# Shaping a minibinder against an HTH IS21-type domain-containing protein

The target is an HTH IS21-type domain-containing protein from Bacillota, possibly one domain of a longer chain.

Target sequence: MNREERWQMYSKIHELKRLNLKVSQIARHAGVSRNTVYKYINMMPEEYQQYLERRETRKKKLDDYHGEILGWLKEYPDLSTAQVYDWLQEQYTEINVCERTVGNLVNQLRKEHAIPKTVYKRQYEAIPDPPMGYQVQVDFGEKKLKDPDGILHKLWFIAFVLSNSRQKYVEWLDRPFTTADLIRTHENCLRYYNGMPVEFVYDQDHLILVSENHGDLIYT

Its site combines an exposed strand edge, a neighboring loop and helices bearing both hydrophobic and charged side chains. The binder has 92 residues.

Starting design: MIRIRMEDVFKELKKFADEILEIAGEDPDEVTEDKLEELEDFIEDVDFDYDDDIEAQIALKLPARAVLKFAFNPDVDEELRELMRKELFEDN

Backbone model:
Amino acid sequence: MNREERWQMYSKIHELKRLNLKVSQIARHAGVSRNTVYKYINMMPEEYQQYLERRETRKKKLDDYHGEILGWLKEYPDLSTAQVYDWLQEQYTEINVCERTVGNLVNQLRKEHAIPKTVYKRQYEAIPDPPMGYQVQVDFGEKKLKDPDGILHKLWFIAFVLSNSRQKYVEWLDRPFTTADLIRTHENCLRYYNGMPVEFVYDQDHLILVSENHGDLIYT
Amino acid sequence: MIRIRMEDVFKELKKFADEILEIAGEDPDEVTEDKLEELEDFIEDVDFDYDDDIEAQIALKLPARAVLKFAFNPDVDEELRELMRKELFEDN
């Protein structure tokens, strides 16, 4: 996208903002991603011009590093972003880019030149995790339960189960979960266990249902 | 079964740390419900460079969205919020 096209996109986003459209609507009508809208929706024209100028300067500086990083990745495909950043700092007196920017370039070069990271990237980690509360298995579905009067009530549940213990955190609803409900239950799970697990394990079939409902009620 | 390591969740979120901070800001006291909604919309649209299987994308996004809400929610335990922020915004 050239500079003129970037200005046309910026102007369209701000035109739609003046019409009070939501970010998702702005993205759709302007033909850009929501990420693009978020970047530019609050920039004044002068700020956007300065951003374009800084972007062009940063791109030029990254072009100076491009060949060296690519050579390193070809010779050492397992290099981490941190190692690449350290090597750049050793070779150059002053680096005007952060590690995150270097990481973006590394990822781009890996894709462009077919230099994948180690096999660990393509498979879920099989290495034993540290002890205590480290894997959470996520199960959700529905059950029919009888009340004391013999009437069946359909309930929906999500359960977060620690695989190395019998502890579980369960939420029940008398309606199907929405995507917002699922996010809230993950928040509550983290609060309940008072910590961050090493991993979550999901059933693929349930994730298909979440995808198909697009934030609406998830029927099993 | 799909296994989502929290290390991978943070690694993917770090790729968008600048965008996340620009939307939400760095001060928890300045985070509004509108900013949190914009973060939610942002993560929903993100195509993580993890696995292009749609189930893996959904599975990665569930804990990712929870992490962001914890990192920018003033009502969350401060210790856990700061852990999330350190994992998101500090370089290793």
């Amino acid at each position: 996208m050239n500079r003129e096209e970037r200005w046309q996109m910026y102007s369209k986003i701000h035109e739609l903002k003046r019409l009070n459209l939501k970010v998702s609507q702005i993205a759709r009508h302007a033909g850009v991603s929501r990420n693009t809208v978020y970047k530019y929706i609050n920039m004044m024209p002068e700020e956007y011009q300065q951003y374009l100028e800084r972007r062009e300067t940063r791109k030029k500086k990254l072009d100076d590093y491009h060949g060296e990083i690519l050579g390193w990745l070809k010779e050492y495909p397992d290099l981490s972003t941190a190692q690449v950043y350290d090597w750049l700092q050793e070779q150059y007196t002053e680096i005007n880019v952060c590690e995150r920017t270097v990481g973006n370039l590394v990822n781009q070069l890996r894709k462009e030149h077919a230099i994948p990271k180690t096999v660990y990237k393509r498979q879920y980690e099989a290495i034993p995790d540290p002890p205590m509360g480290y894997q959470v298995q996520v199960d959700f579905g529905e059950k029919k339960l009888k009340d004391p009067d013999g009437i069946l009530h359909k309930l929906w549940f999500i359960a977060f189960v620690l695989s190395n213990s019998r502890q579980k955190y369960v939420e029940w609803l008398d309606r199907p979960f929405t995507t917002a409900d699922l996010i809230r239950t993950h928040e509550n799970c983290l609060r309940y266990y008072n910590g961050m697990p090493v991993e979550f394990v999901y059933d693929q079939d349930h994730l298909i249902l979440v995808s198909e409902n697009h934030g609406d009620l998830i029927y099993t | 079964m799909i296994r989502i390591r929290m290390e991978d969740v943070f690694k993917e979120l770090k790729k968008f740390a600048d965008e996340i901070l620009e939307i939400a800001g760095e001060d928890p006291d300045e985070v509004t419900e509108d900013k949190l909604e914009e973060l939610e919309d942002f993560i929903e649209d993100v195509d993580f460079d993890y696995d292009d299987d749609i189930e893996a994308q959904i599975a990665l996004k569930l804990p990712a969205r929870a992490v962001l809400k914890f990192a920018f929610n003033p009502d969350v335990d401060e210790e856990l919020r700061e852990l999330m922020r350190k994992e998101l915004f500090e370089d290793n």

The binder's first strand pairs with target F200 and Y202, its helix 1 meets target M196, and its helix 3 lies across the site's helices. All changes are in the binder, and residues numbered above 92 belong to the target. Every structure and binding outcome here is a computer prediction, not a measurement.

## 1. Position 66

The first variant changes A to L at position 66, where helix 3 rests against target H186. It ranks worse than the start and yields no reliable pose. Leucine may be too bulky for this space.

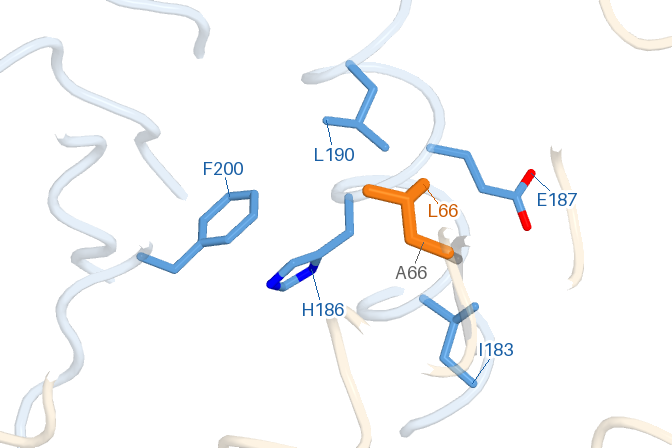
A to L at position 66 on the earlier pose, with the old side chain gray, the new one orange and target I183, H186, E187, L190 and F200 blue. These views use one predicted model apiece and draw its polar contacts as dashes; the discussion ignores those that don't recur across predictions.

## 2. Position 19

E to D at position 19 shortens a helix 1 residue with no lasting target contact. Predicted binding is about the same. The pose shifts, as in most variants, but aspartate also stays off the target.

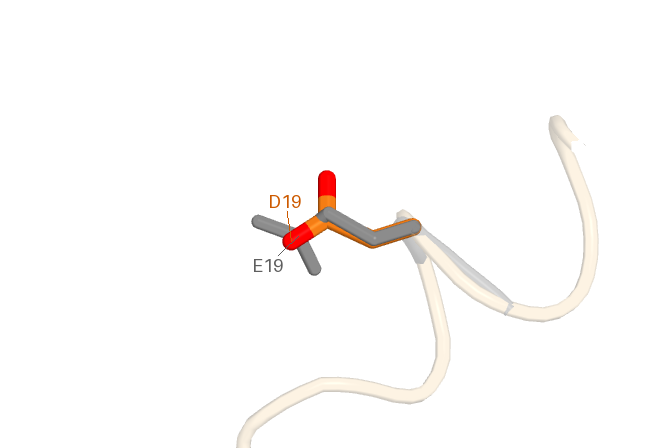
E to D at position 19, with no target residue nearby.

## 3. Positions 55 and 58

In helix 3, E to I at position 55 accompanies I to V at position 58. E55 touches target L207 and I208, and I58 touches L207 and S211. The variant ranks far worse, and its placement is uncertain. Valine may cover this hydrophobic patch less fully, or branched isoleucine may fit poorly; the pair cannot tell us which.

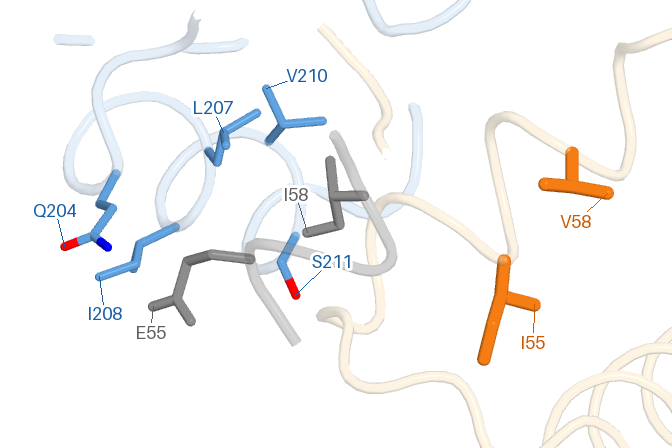
E to I at position 55 and I to V at position 58 on the earlier pose, near target L207, I208 and S211.

## 4. Position 63

P to L at position 63 replaces a helix 3 residue lying against target F200. Predicted binding is far stronger, making this the best design so far. L63 reaches both F200 and Y202, while binder V76 gains R191 and I4 loses its packing against Y202. Leucine probably covers the aromatic rings better, and it restores a backbone NH that may steady the helix.

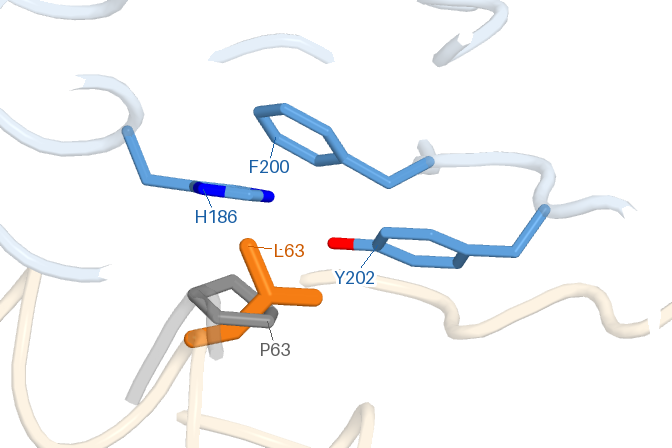
P to L at position 63, beside target H186, F200 and Y202.

## 5. Positions 29 and 70

D to E at position 29 alters a loop without stable target contacts, while F to M at position 70 alters helix 3 against target E187, L190 and R191. The ranking hardly moves, and neither is kept. E29 grazes N104, and methionine retains all three neighbors, suggesting that the ring is dispensable.

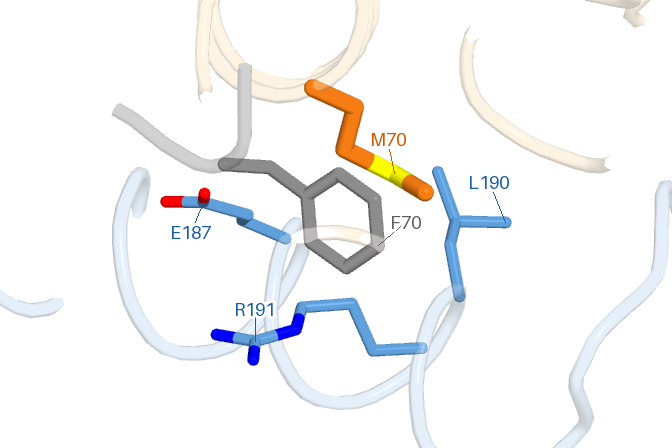
F to M at position 70, beside target E187, L190 and R191.

## 6. Positions 3 and 69

R to S at position 3 comes with K to N at position 69. Strand residue R3 forms a salt bridge with target E199 and touches V201; K69, in helix 3, touches E187. This variant is predicted to bind far worse. S3 only hydrogen-bonds to E199, N69 meets I183 instead, and binder I2, A66 and V76 lose contacts. Removing positive charges beside acidic target residues is the likely cost, though neither change is isolated.

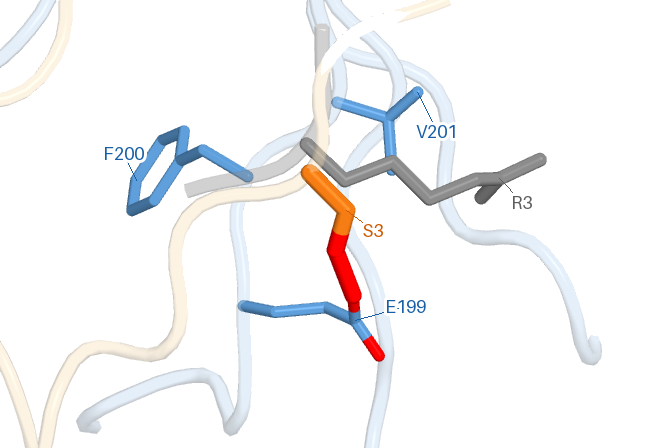
R to S at position 3, beside target E199, F200 and V201.

## 7. Positions 27 and 34

D to N at position 27, in a loop, joins D to E at position 34, in helix 2. Neither aspartate consistently touches the target. The variant ranks about the same and is set aside. Binder L80 picks up target G195, but both new side chains remain outside the interface.

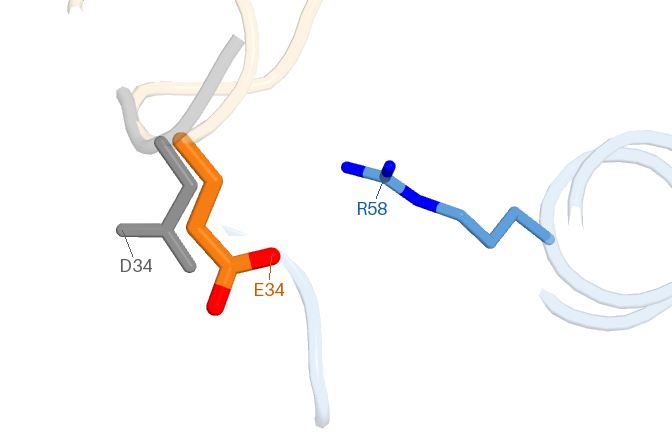
D to E at position 34, with target R58.

## 8. Positions 69 and 84

K to R at position 69, against target E187, is paired with M to Y at position 84, where helix 4 touches M196. The pair ranks better and is carried forward. R69 forms a salt bridge with E187, while Y84 lies against L190 and M196 and hydrogen-bonds to the G195 backbone. Binder L80, L83 and E87 also engage that loop, although M6 and V76 lose contacts. Better charge pairing, tyrosine's ring and hydroxyl, or both could account for the gain.

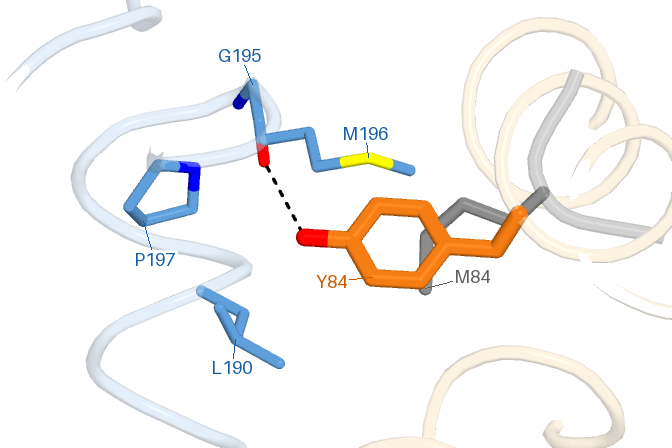
M to Y at position 84, beside target L190, G195, M196 and P197.

## 9. Position 55

E to A at position 55 trims a side chain touching target Q204, L207 and I208. Predicted binding is essentially unchanged, so glutamate stays. Alanine reaches only Q204, implying that the other contacts contribute little.

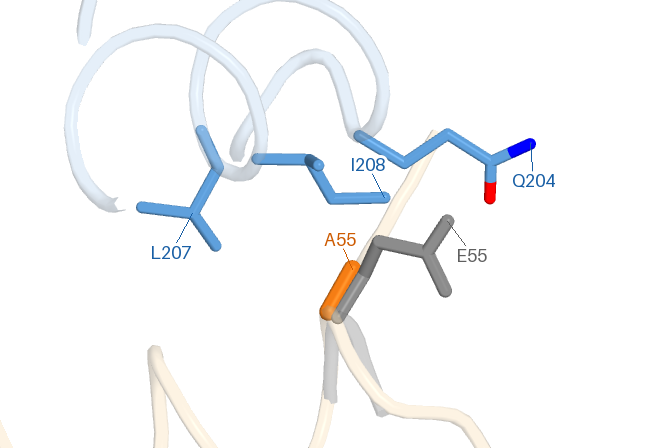
E to A at position 55, beside target Q204, L207 and I208.

## 10. Positions 5 and 80

R to D at position 5 replaces a strand residue salt-bridged to target E199, and L to R at position 80 replaces a helix 4 residue against N194 and G195. The variant ranks about level and is not kept. D5 merely brushes V198 and E199, whereas R80 hydrogen-bonds to the backbone of L190, R191, Y193 and G195. Binder Y84 loses its bond to G195. Gains and losses may cancel.

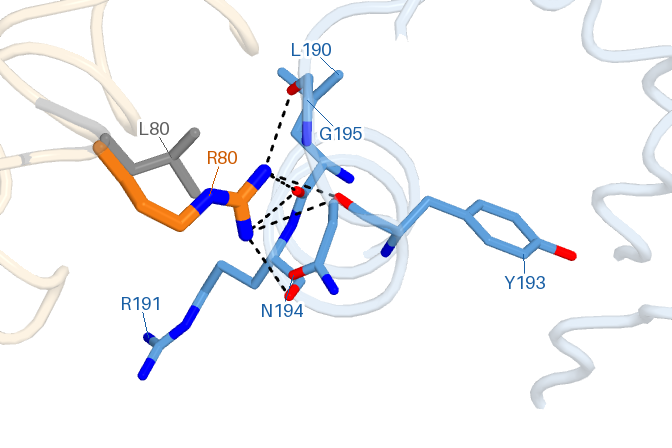
L to R at position 80, beside target L190, R191, Y193, N194 and G195.

## 11. Positions 10 and 84

F to D at position 10, in helix 1, accompanies Y to L at position 84. Both old rings touch target M196, and Y84 also engages L190 and G195. Predicted binding is weaker. Neither replacement holds a steady contact, although binder V67 and F70 now reach M196. The loop seems to favor aromatic cover, but either change could be responsible.

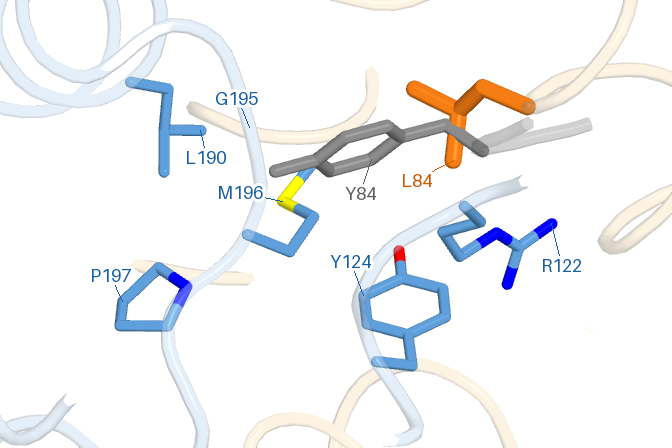
Y to L at position 84, with target residues including L190, G195 and M196.

## 12. Position 70

F to V at position 70 shrinks the side chain against target E187, L190 and R191. The variant is predicted to bind better and becomes the best design so far. V70 keeps E187 and L190, while binder V76 and L80 take up R191. A compact residue may let these neighbors settle closer, which the longer methionine perhaps cannot.

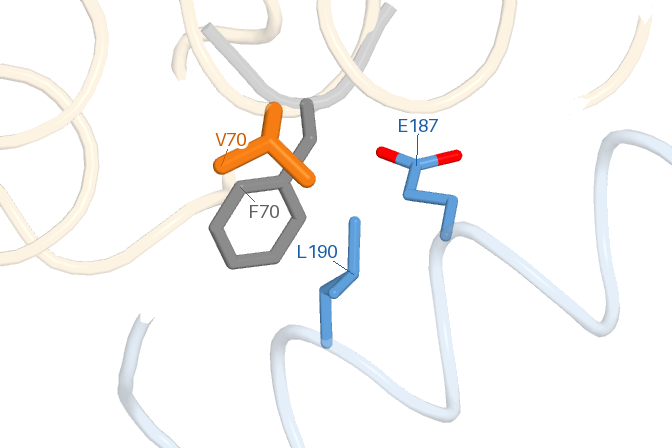
F to V at position 70, beside target E187 and L190.

## 13. Position 27

D to N at position 27 now appears alone, in a loop clear of the interface. It ranks about the same and is dropped. Asparagine finds no target partner either, so this charge seems unimportant.

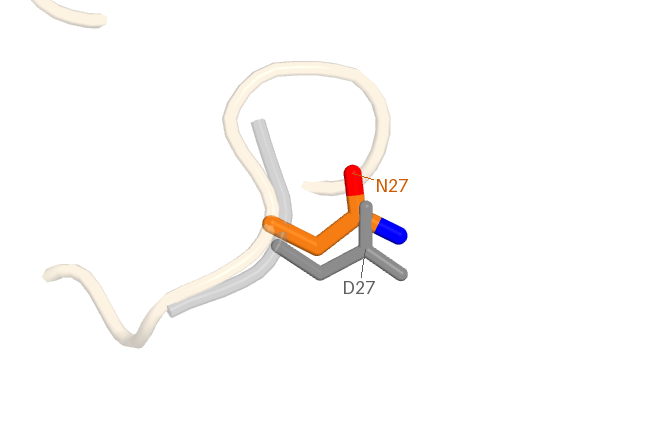
D to N at position 27, with no target residue nearby.

## 14. Position 22

E to S at position 22 alters a helix 1 residue without a regular target partner. Predicted binding holds level, and E22 remains. Serine likewise contributes no stable contact.

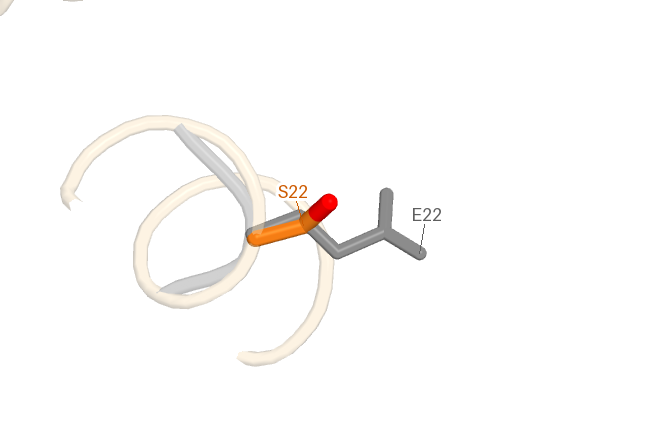
E to S at position 22, with no target residue in range.

## 15. Position 54

I to Q at position 54 replaces a helix 3 residue that only skims target S211. The ranking is similar, so isoleucine stays. Glutamine rests against S211 and hydrogen-bonds to it, perhaps merely replacing bonds to water.

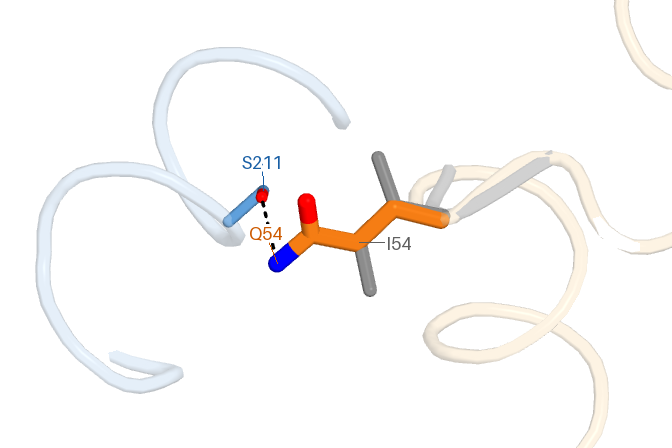
I to Q at position 54, beside target S211.

## 16. Position 27

D to E at position 27 lengthens the loop aspartate, which has no persistent target contact. The variant is predicted to bind about equally well and is not retained. The added reach brings no lasting interaction.

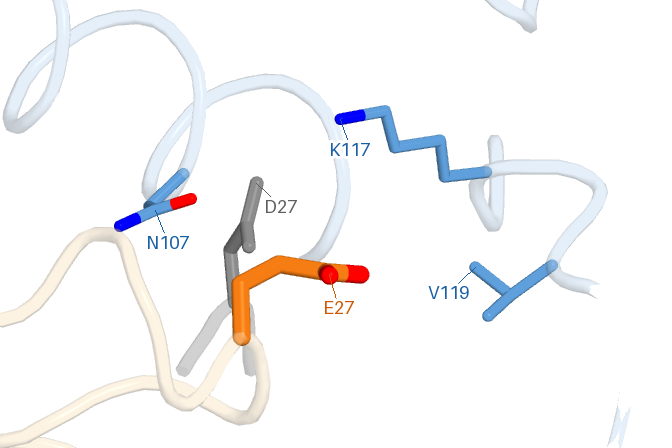
D to E at position 27, with target N107, K117 and V119.

## 17. Positions 27 and 66

D to N at position 27, off the interface, is combined with A to L at position 66, against target H186. The variant ranks worse. L66 touches H186, E187, L190 and F200, but binder E40, I58 and A59 lose I183, V210 and L207, respectively. Since the loop change alone is neutral, leucine is the likely cause, probably wedging helix 3 away from its other partners.

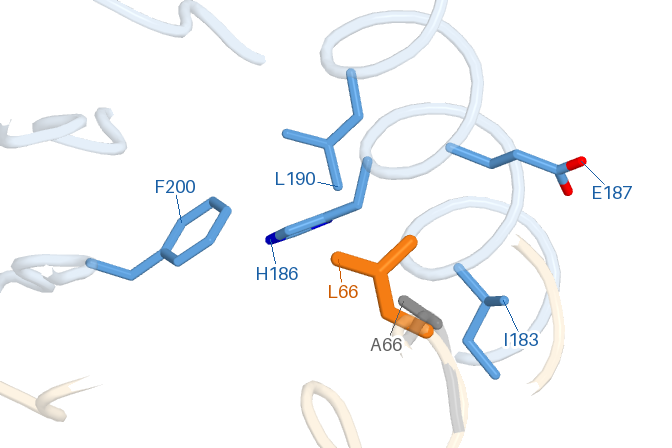
A to L at position 66, among target I183, H186, E187, L190 and F200.

## 18. Position 5

R to L at position 5 replaces a strand residue that now only brushes target V198 and E199. Predicted binding barely changes, and arginine stays. Leucine leans on E199, suggesting that positive charge is optional here.

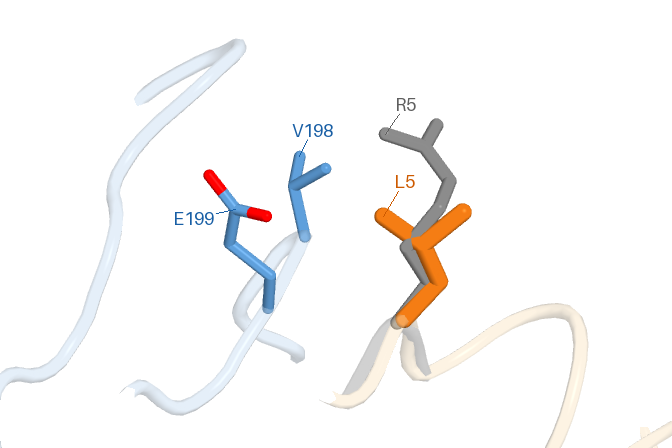
R to L at position 5, beside target V198 and E199.

## What this target wants

Variant 12 is the overall best and ranks far better than the start, with a confidently predicted interface. It carries P to L at position 63, K to R at position 69, F to V at position 70 and M to Y at position 84.

Final design: MIRIRMEDVFKELKKFADEILEIAGEDPDEVTEDKLEELEDFIEDVDFDYDDDIEAQIALKLLARAVLRVAFNPDVDEELRELYRKELFEDN

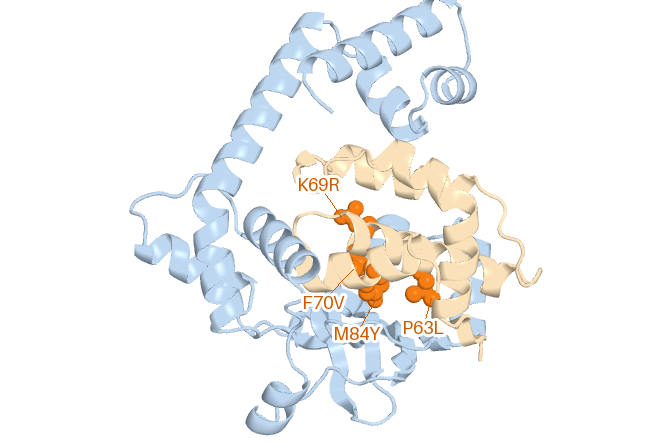
The final complex, with the target pale blue, the binder pale orange and side chains that differ from the start as orange spheres.

The predictions favor a binder whose I2, I4 and M6 backbones pair with target Y202, F200 and V198, while helix 3 lays hydrophobic I58, A59 and L62 across the site. That helix does best with leucine at 63 against F200 and Y202, small alanine at 66 against H186, and compact valine at 70 against L190.

With less certainty, because the evidence comes from paired changes, they favor positive residues at 3 and 69 facing target E199 and E187, and aromatic residues at 10 and 84 around M196. They argue against proline at 63, bulk at 66, and isoleucine at 55 combined with valine at 58. Changes away from the interface offer little predicted benefit.